# A nanobody against an Acinetobacter tetratricopeptide repeat protein

The target is a tetratricopeptide repeat protein from Acinetobacter, possibly just one domain of it, and the binder is a 119-residue nanobody.

Target sequence: MNLKEAKEIFEQAIEANRNDNIDKAIELFSQIGKTSNEMKEIYAKAQLNLGNLLSDLKRFSEAEQAYKNVLRADRVESYASAQFNLG

Starting design: QVKLQESGGGLVQPGGSLRLSCASSVPVSIFNEIGWYRQAPGKQRELVAGIIRGRGTKYADSVKGRFTISRDDAKNTVFLQMNSLTTEDTAVYYCNAKTFRDGILNKYWGQGTQVTVSS

Predicted structure:
Amino acid sequence: MNLKEAKEIFEQAIEANRNDNIDKAIELFSQIGKTSNEMKEIYAKAQLNLGNLLSDLKRFSEAEQAYKNVLRADRVESYASAQFNLG
Amino acid sequence: QVKLQESGGGLVQPGGSLRLSCASSVPVSIFNEIGWYRQAPGKQRELVAGIIRGRGTKYADSVKGRFTISRDDAKNTVFLQMNSLTTEDTAVYYCNAKTFRDGILNKYWGQGTQVTVSS
Repeated sequence: MNLKEAKEIFEQAIEANRNDNIDKAIELFSQIGKTSNEMKEIYAKAQLNLGNLLSDLKRFSEAEQAYKNVLRADRVESYASAQFNLG
Repeated sequence: QVKLQESGGGLVQPGGSLRLSCASSVPVSIFNEIGWYRQAPGKQRELVAGIIRGRGTKYADSVKGRFTISRDDAKNTVFLQMNSLTTEDTAVYYCNAKTFRDGILNKYWGQGTQVTVSS
């Protein structure tokens, strides 16, 4: 998956989440992997959105894992947001 | 912390009216979207009405012409005027708001207010 494809999937995931199509949103966010340095930012955003979504569903163990994946993506801005959400 | 609190639900006869209020702990203007969802027993939660920043209002087909969403920014409050109610409108009504910033969607839900339409 290249960055262009990942951006398209990310936009679809956001729209699914916005429209309360939750299972589809989870599926789409989960398709975005940390496959290169170029992908780090979009992966971190996908995992942060997934964590927020899972927290809303009270699936806290899964949400915690998603937030921890953001920390491992080595993004300062995403790291600060993930630490706040765990908090 | 964003908090949304619904009020105005209750028991009403078919053909009657109710006005729901959603009080926000923060200015309503910060939300990209704010509106109302409802969930009847055994059914999926569905959108009823929303105000979308820069786009105006939207309504579910089942409530068009009967329900009106509005907001009062000075009071940090969103309203749902419900007219010509039927038993099909019986549900818990939830206020919902969304922010979207830097690629992150956040959703906020109230606790809900029961609306019951019965003879």

Residues are numbered sequentially along each chain, without an antibody numbering scheme. All structures and binding outcomes here come from computational prediction, with no experimental measurement behind them.

The starting design lays CDR3 across the target's helices. Its Phe100, Ile104 and Leu105 rest on target Ile14, Lys45, Leu48, Asn17 and Arg18, while the loop's backbone hydrogen-bonds to target Lys45 and Asn49. Binder Glu33 in CDR1 forms a salt bridge with target Arg18, and binder Arg45 and Lys107 pair with target Asp20.

Each variant is compared with the working design, the best so far. Unless it takes over that role, its swaps are dropped. Swaps come in pairs, so the share of each is a matter of inference.

## CDR1 and the CDR3 loop

E33I+N106D is predicted to weaken binding sharply. Binder Glu33 had a salt bridge to target Arg18, which isoleucine cannot make, and binder Asn106 had a hydrogen bond to target Asn52. Losing the charge pair is a plausible cause, but the variant's pose is too uncertain to read new contacts from.

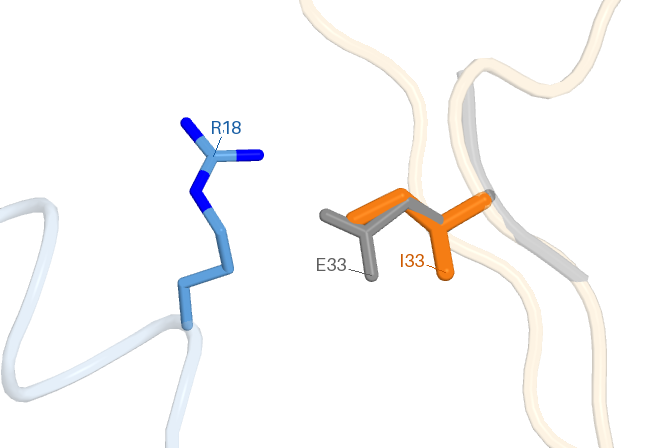
E33I near target Arg18, with the variant laid onto the earlier pose; close-ups show the old side chain in gray, the new in orange and target residues in blue. Dashes in these pictures mark polar contacts in a single prediction; the text goes by what most predictions agree on, which may be fewer bonds.

N32D+N106R is predicted to strengthen binding and becomes the working design. Binder position 32 has no consistent target contact before or after. Binder Arg106 gives up the asparagine's hydrogen bond to target Asn52 and only grazes that residue and Asn85. The contacts do not explain the gain.

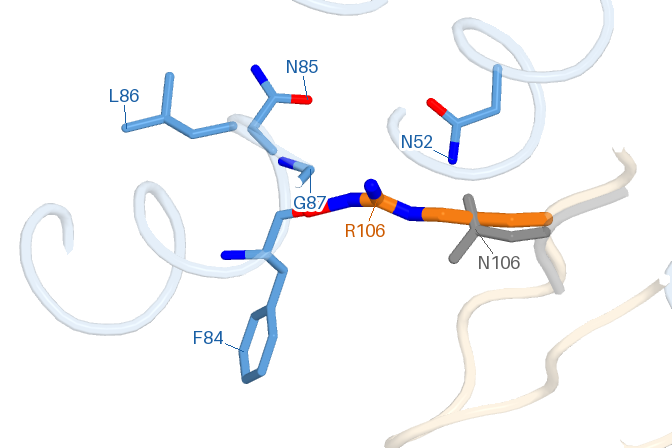
N106R with target Asn52, Phe84 and Asn85.

With D102N+L105V, predicted binding weakens. Binder residue 102 keeps its backbone hydrogen bond to target Lys45. Binder Val105 bonds through its backbone to target Asn49 and now Asn52, but lacks leucine's packing on target Asn17 and Arg18, perhaps because it is too short. Binder Phe100 also comes off target Ile14, and target Asp20 trades binder Arg45 for Tyr37 and Lys98.

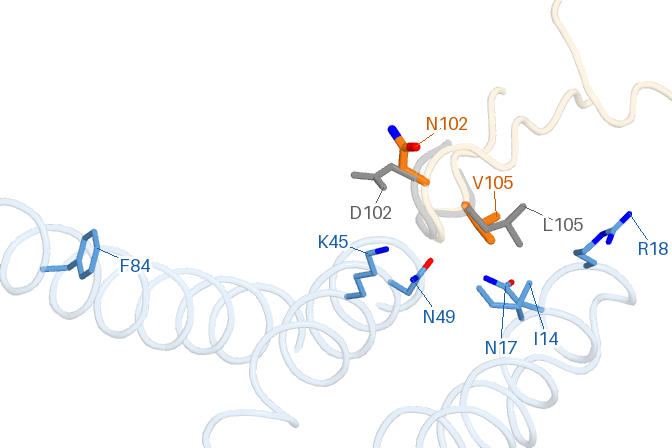
L105V and D102N with target Ile14, Asn17, Arg18, Lys45 and Asn49.

E33D+F100M strengthens predicted binding, and both swaps are carried forward. The shorter binder Asp33 keeps the salt bridge to target Arg18 and also packs against it, while binder Met100 covers target Ile14 as phenylalanine did. In the framework, Tyr37 replaces Arg45 at target Asp20, and Trp109 hydrogen-bonds to target Asp56. Binder Lys98 and Lys107 lose contacts with target Arg18 and the Asn17 backbone, respectively. The gain may reflect this broader reseating.

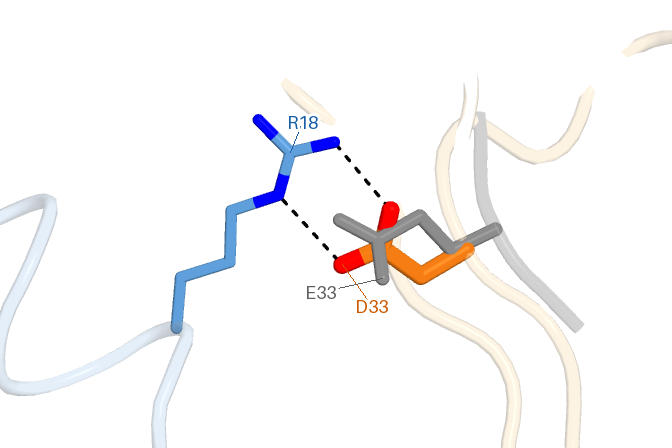
E33D beside target Arg18.

For K98W+I104V, the prediction is much weaker binding. Binder Trp98 packs on target Arg18, which lysine only brushed, but binder Asp33 stops packing there. Binder Val104 keeps isoleucine's contact with target Leu48 and loses the one with Lys45. A bulky ring crowding the arginine and a side chain too short for the lysine could both contribute.

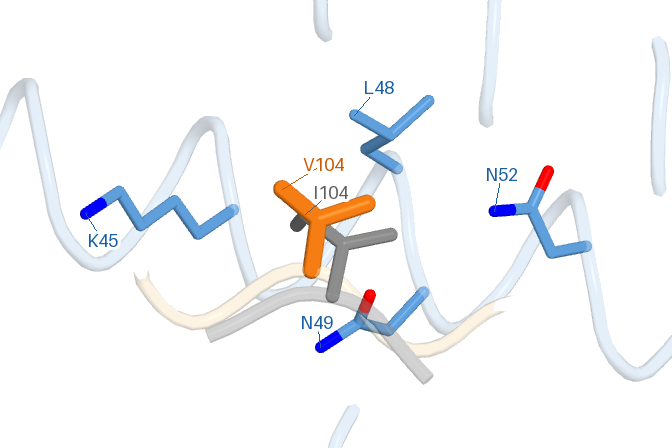
I104V with target Lys45, Leu48, Asn49 and Asn52.

## Around the target's Asp20 and Asp56

M100N+K107R is predicted to strengthen binding and takes over as the working design. Binder Lys107 had only a hydrogen bond to target Asn17. Arg107 bonds to that residue's side chain and backbone, forms salt bridges with target Asp20 and Asp56, and packs on target Ile22 and Asp56. Arginine's broad, charged tip can serve several partners at once, making it the likelier source of the gain. Binder Asn100 scarcely reaches target Ile14, but binder Leu105 now packs there, and binder Lys98 engages target Arg18 and Asp20.

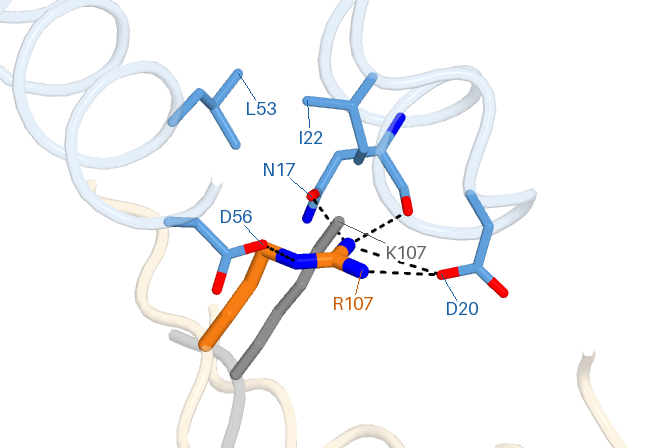
K107R with target Asn17, Asp20, Ile22 and Asp56.

R53E+R107H brings a large drop in predicted binding. Glu53 in CDR2 retains the backbone hydrogen bond to target Arg18. Binder His107 hydrogen-bonds to target Asn17 and Asp56 and packs on target Leu53 and Asp56, but arginine's salt bridges are gone, as expected for a shorter, mostly neutral side chain. Binder Lys98 also lets go of target Arg18 and Asp20, so the acidic patch probably lacks the positive charge it needs.

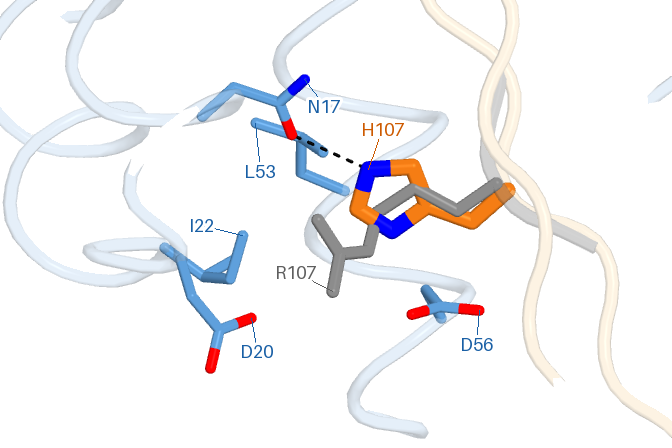
R107H, from the variant with R53E, among target Asn17, Asp20, Leu53 and Asp56.

R53Y+R107H is likewise predicted to weaken binding greatly. Binder His107 makes the same contacts, while binder Tyr53 loses the backbone bond to target Arg18. That arginine exchanges binder Asp33 and Lys98 for Asp32, Ile52 and Lys58. Histidine is the common factor in these two variants, though both also remove binder Arg53.

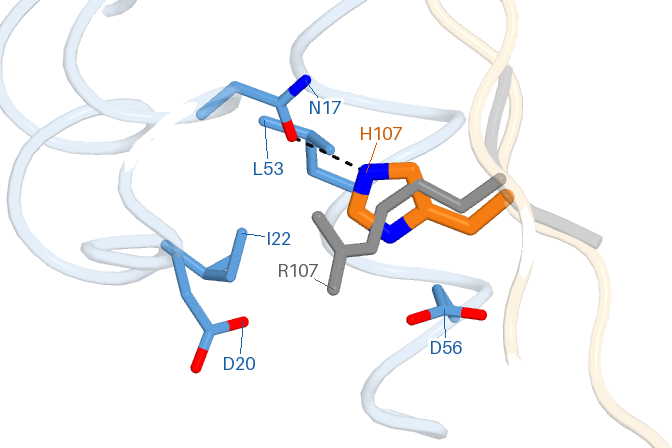
R107H, from the variant with R53Y, among target Asn17, Asp20, Leu53 and Asp56.

## The target's Arg18 and the helical surface under CDR3

Predicted binding falls steeply with D33Y+G103S. Binder Tyr33 merely skims target Arg18, where aspartate had a salt bridge, and binder Lys98 stops packing there. Binder Ser103 keeps glycine's backbone bond to target Asn49 and adds contact with target Phe10. The lost charge pair may be responsible, or the loop may need glycine's flexibility.

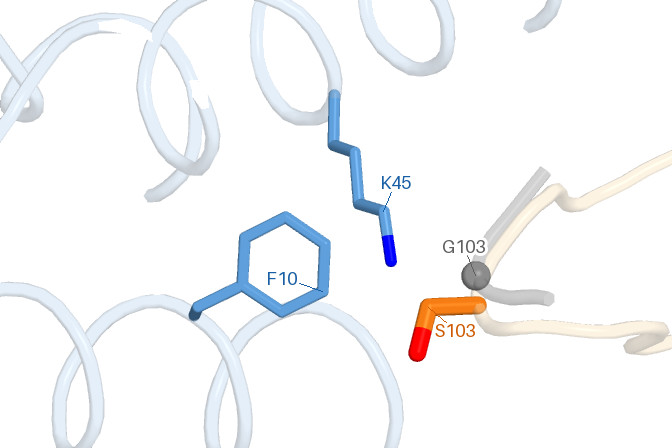
G103S with target Phe10 and Lys45.

D33E+L105Y is predicted to weaken binding substantially. Binder Leu105 was nestled among target Ile14, Asn17, Phe29 and Asn49. Tyrosine keeps the backbone bonds to target Asn49 and Asn52 but packs only on Asn17 and Arg18, suggesting that the ring does not fit leucine's niche. Binder Glu33 has no lasting contact, although glutamate reached target Arg18 in the starting design. In CDR2, Arg53 and Arg55 lose their links to target Arg18 and Glu15.

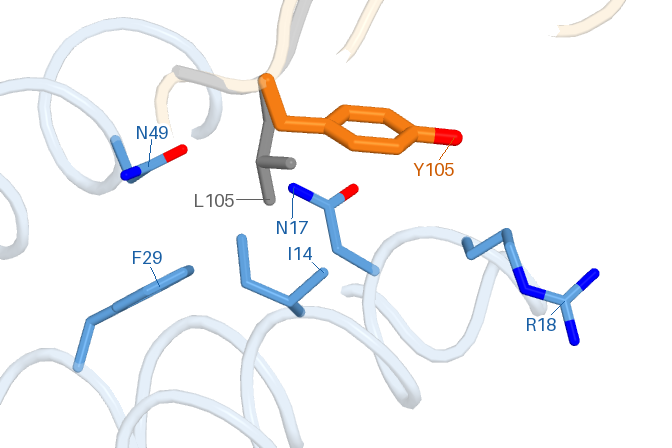
L105Y with target Ile14, Asn17, Arg18, Phe29 and Asn49.

D32E+L105Y also gives far weaker predicted binding. The longer binder Glu32 gains packing and a salt bridge at target Arg18, which aspartate hardly reached. Binder Tyr105, however, packs only on target Ile14. Binder Lys98, Arg107 and Trp109 lose contacts with target Arg18, Ile22 and Asp56, respectively, as though the ring unsettles its neighbours.

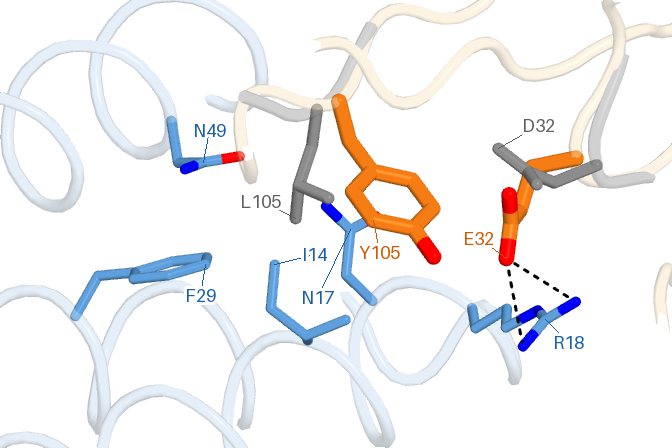
L105Y and D32E with target Ile14, Asn17, Arg18, Phe29 and Asn49.

G103F+R106L is predicted to weaken binding heavily. Binder Phe103 keeps the backbone bond to target Asn49 and adds packing on target Phe10 and Ile14. Binder Leu106 packs on target Asn52, which arginine only skirted. These added contacts do not account for the loss. One possibility, consistent with the serine variant, is that position 103 needs a backbone shape that comes most easily to glycine.

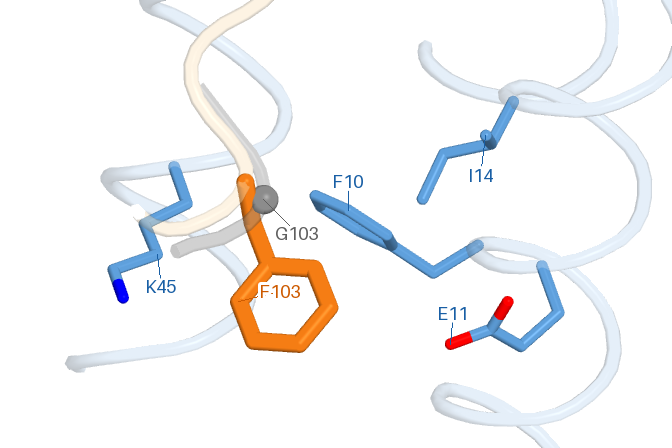
G103F with target Phe10, Glu11, Ile14 and Lys45.

## CDR2 and the length of CDR3

R55G+N100L weakens predicted binding. Binder Arg55 had a salt bridge with target Glu15, though it also sat near the like-charged target Arg18. Glycine contacts neither, and binder Arg53 loses its backbone bond to target Arg18. Binder Leu100 restores packing on target Ile14, which apparently cannot offset the loosened CDR2.

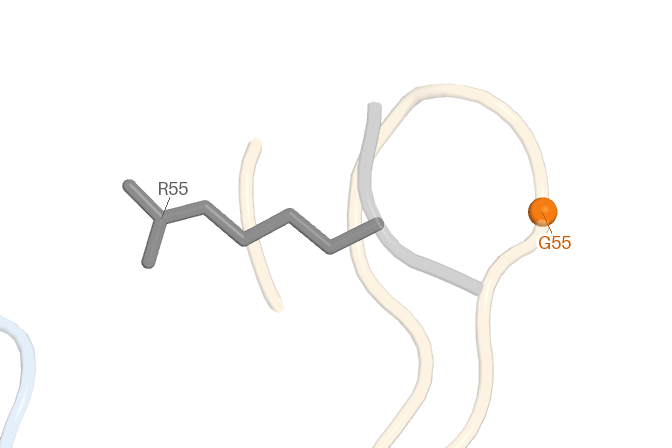
R55G, with the old binder laid onto the new pose and no target residue near enough to draw.

With D102N+L105Y, predicted binding weakens severely. Binder Asn102 preserves the backbone bond to target Lys45. Binder Tyr105 packs on target Ile14, Asn17 and Arg18 but, as before, lacks leucine's packing on Phe29 and Asn49. Binder Lys98, Arg107 and Trp109 again shed contacts. Tyrosine has now accompanied a large loss beside three different swaps, which points to the ring.

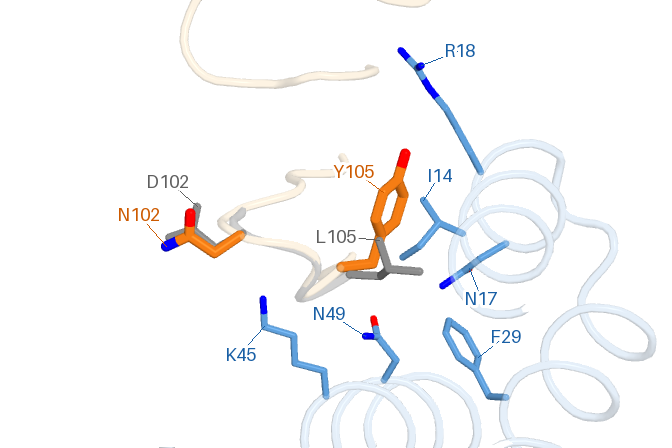
L105Y and D102N with target Ile14, Asn17, Arg18, Phe29, Lys45 and Asn49.

R106N+R107K, a return to the starting residues at both positions, is predicted to weaken binding. Binder Asn106 regains its hydrogen bond to target Asn52. Binder Lys107 keeps only a hydrogen bond to target Asn17, losing the salt bridges to target Asp20 and Asp56 and the packing on Ile22. Positive charge alone seems insufficient without arginine's reach and shape.

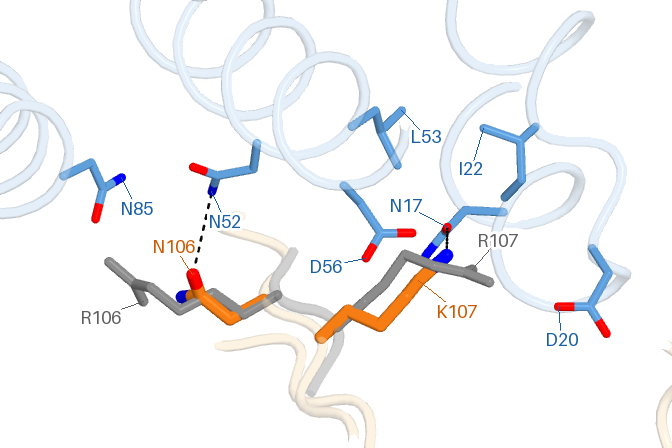
R107K and R106N with target Asn17, Asp20, Ile22, Asn52 and Asp56.

A large predicted loss of binding follows R53F+I104M. Binder Phe53 drops the backbone bond to target Arg18, as tyrosine did. Binder Met104, like valine, holds target Leu48 but not Lys45, so isoleucine's particular shape may matter. A new salt bridge from binder Asp32 to target Arg18 does not appear to compensate.

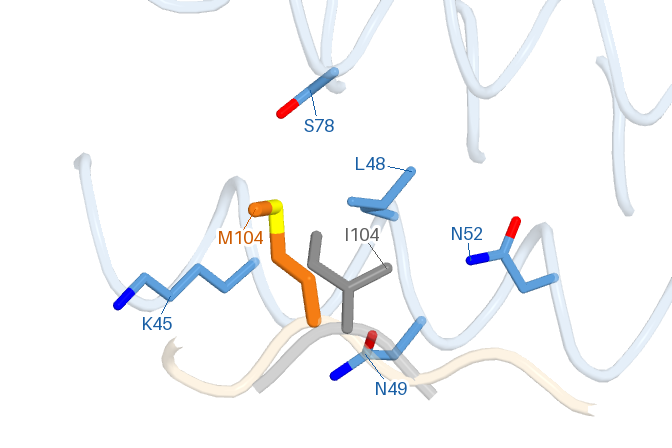
I104M with target Lys45, Leu48, Asn49 and Asn52.

D102G+R107Y is predicted to weaken binding, and the nanobody adopts a different pose. The backbone bond of binder residue 102 moves from target Lys45 to Asn49. Binder Tyr107 has no stable contact, leaving arginine's whole network unmade. Losing that anchor may let the binder shift, though glycine could also loosen the loop.

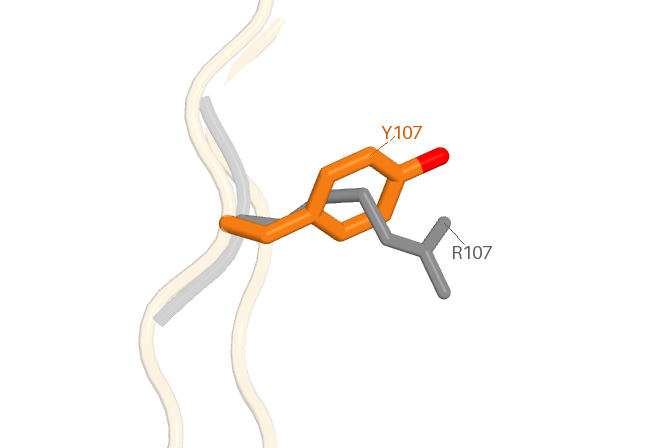
R107Y, with the old binder laid onto the new pose and no target residue close enough to show.

## The whole interface

The best design is the one reached with M100N+K107R. It differs from the start by N32D+E33D+F100N+N106R+K107R, has a confidently modelled interface, and is predicted to bind far more strongly.

Final design: QVKLQESGGGLVQPGGSLRLSCASSVPVSIFDDIGWYRQAPGKQRELVAGIIRGRGTKYADSVKGRFTISRDDAKNTVFLQMNSLTTEDTAVYYCNAKTNRDGILRRYWGQGTQVTVSS

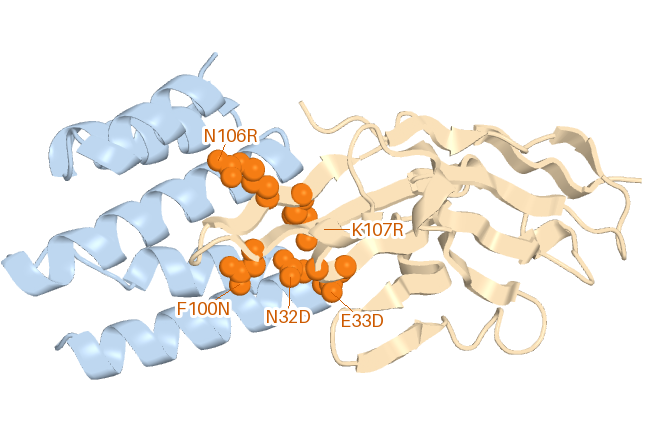
The final complex, with the target in pale blue, the binder in pale orange and the side chains that differ from the start as orange spheres.

The predictions favor a binder that complements the target's charges and fits its helices closely. Target Asp20 and Asp56 are best served by arginine at binder position 107, which also holds target Asn17 and Ile22, with support from binder Tyr37, Lys98 and Trp109. Target Arg18 favors an acid at position 33, aspartate in the best design, and the backbone bond from binder Arg53. Target Glu15 pairs with binder Arg55.

Within CDR3, the predictions favor glycine at 103, isoleucine at 104 against target Lys45 and Leu48, and leucine at 105 among target Ile14, Asn17, Phe29 and Asn49. The loop's backbone bonds to target Lys45, Asn49 and Asn52 accompany this fit. Binder positions 32, 100 and 106 make little direct contact, so the reasons for their residues are less clear.

The predictions argue against replacing binder Arg107, even with lysine, against uncharged residues at 33, and against aromatic rings at 53, 98, 103 or 105. Since swaps were paired, the evidence is firmest at 105 and 107. Throughout, added local contacts are no guarantee of stronger predicted binding.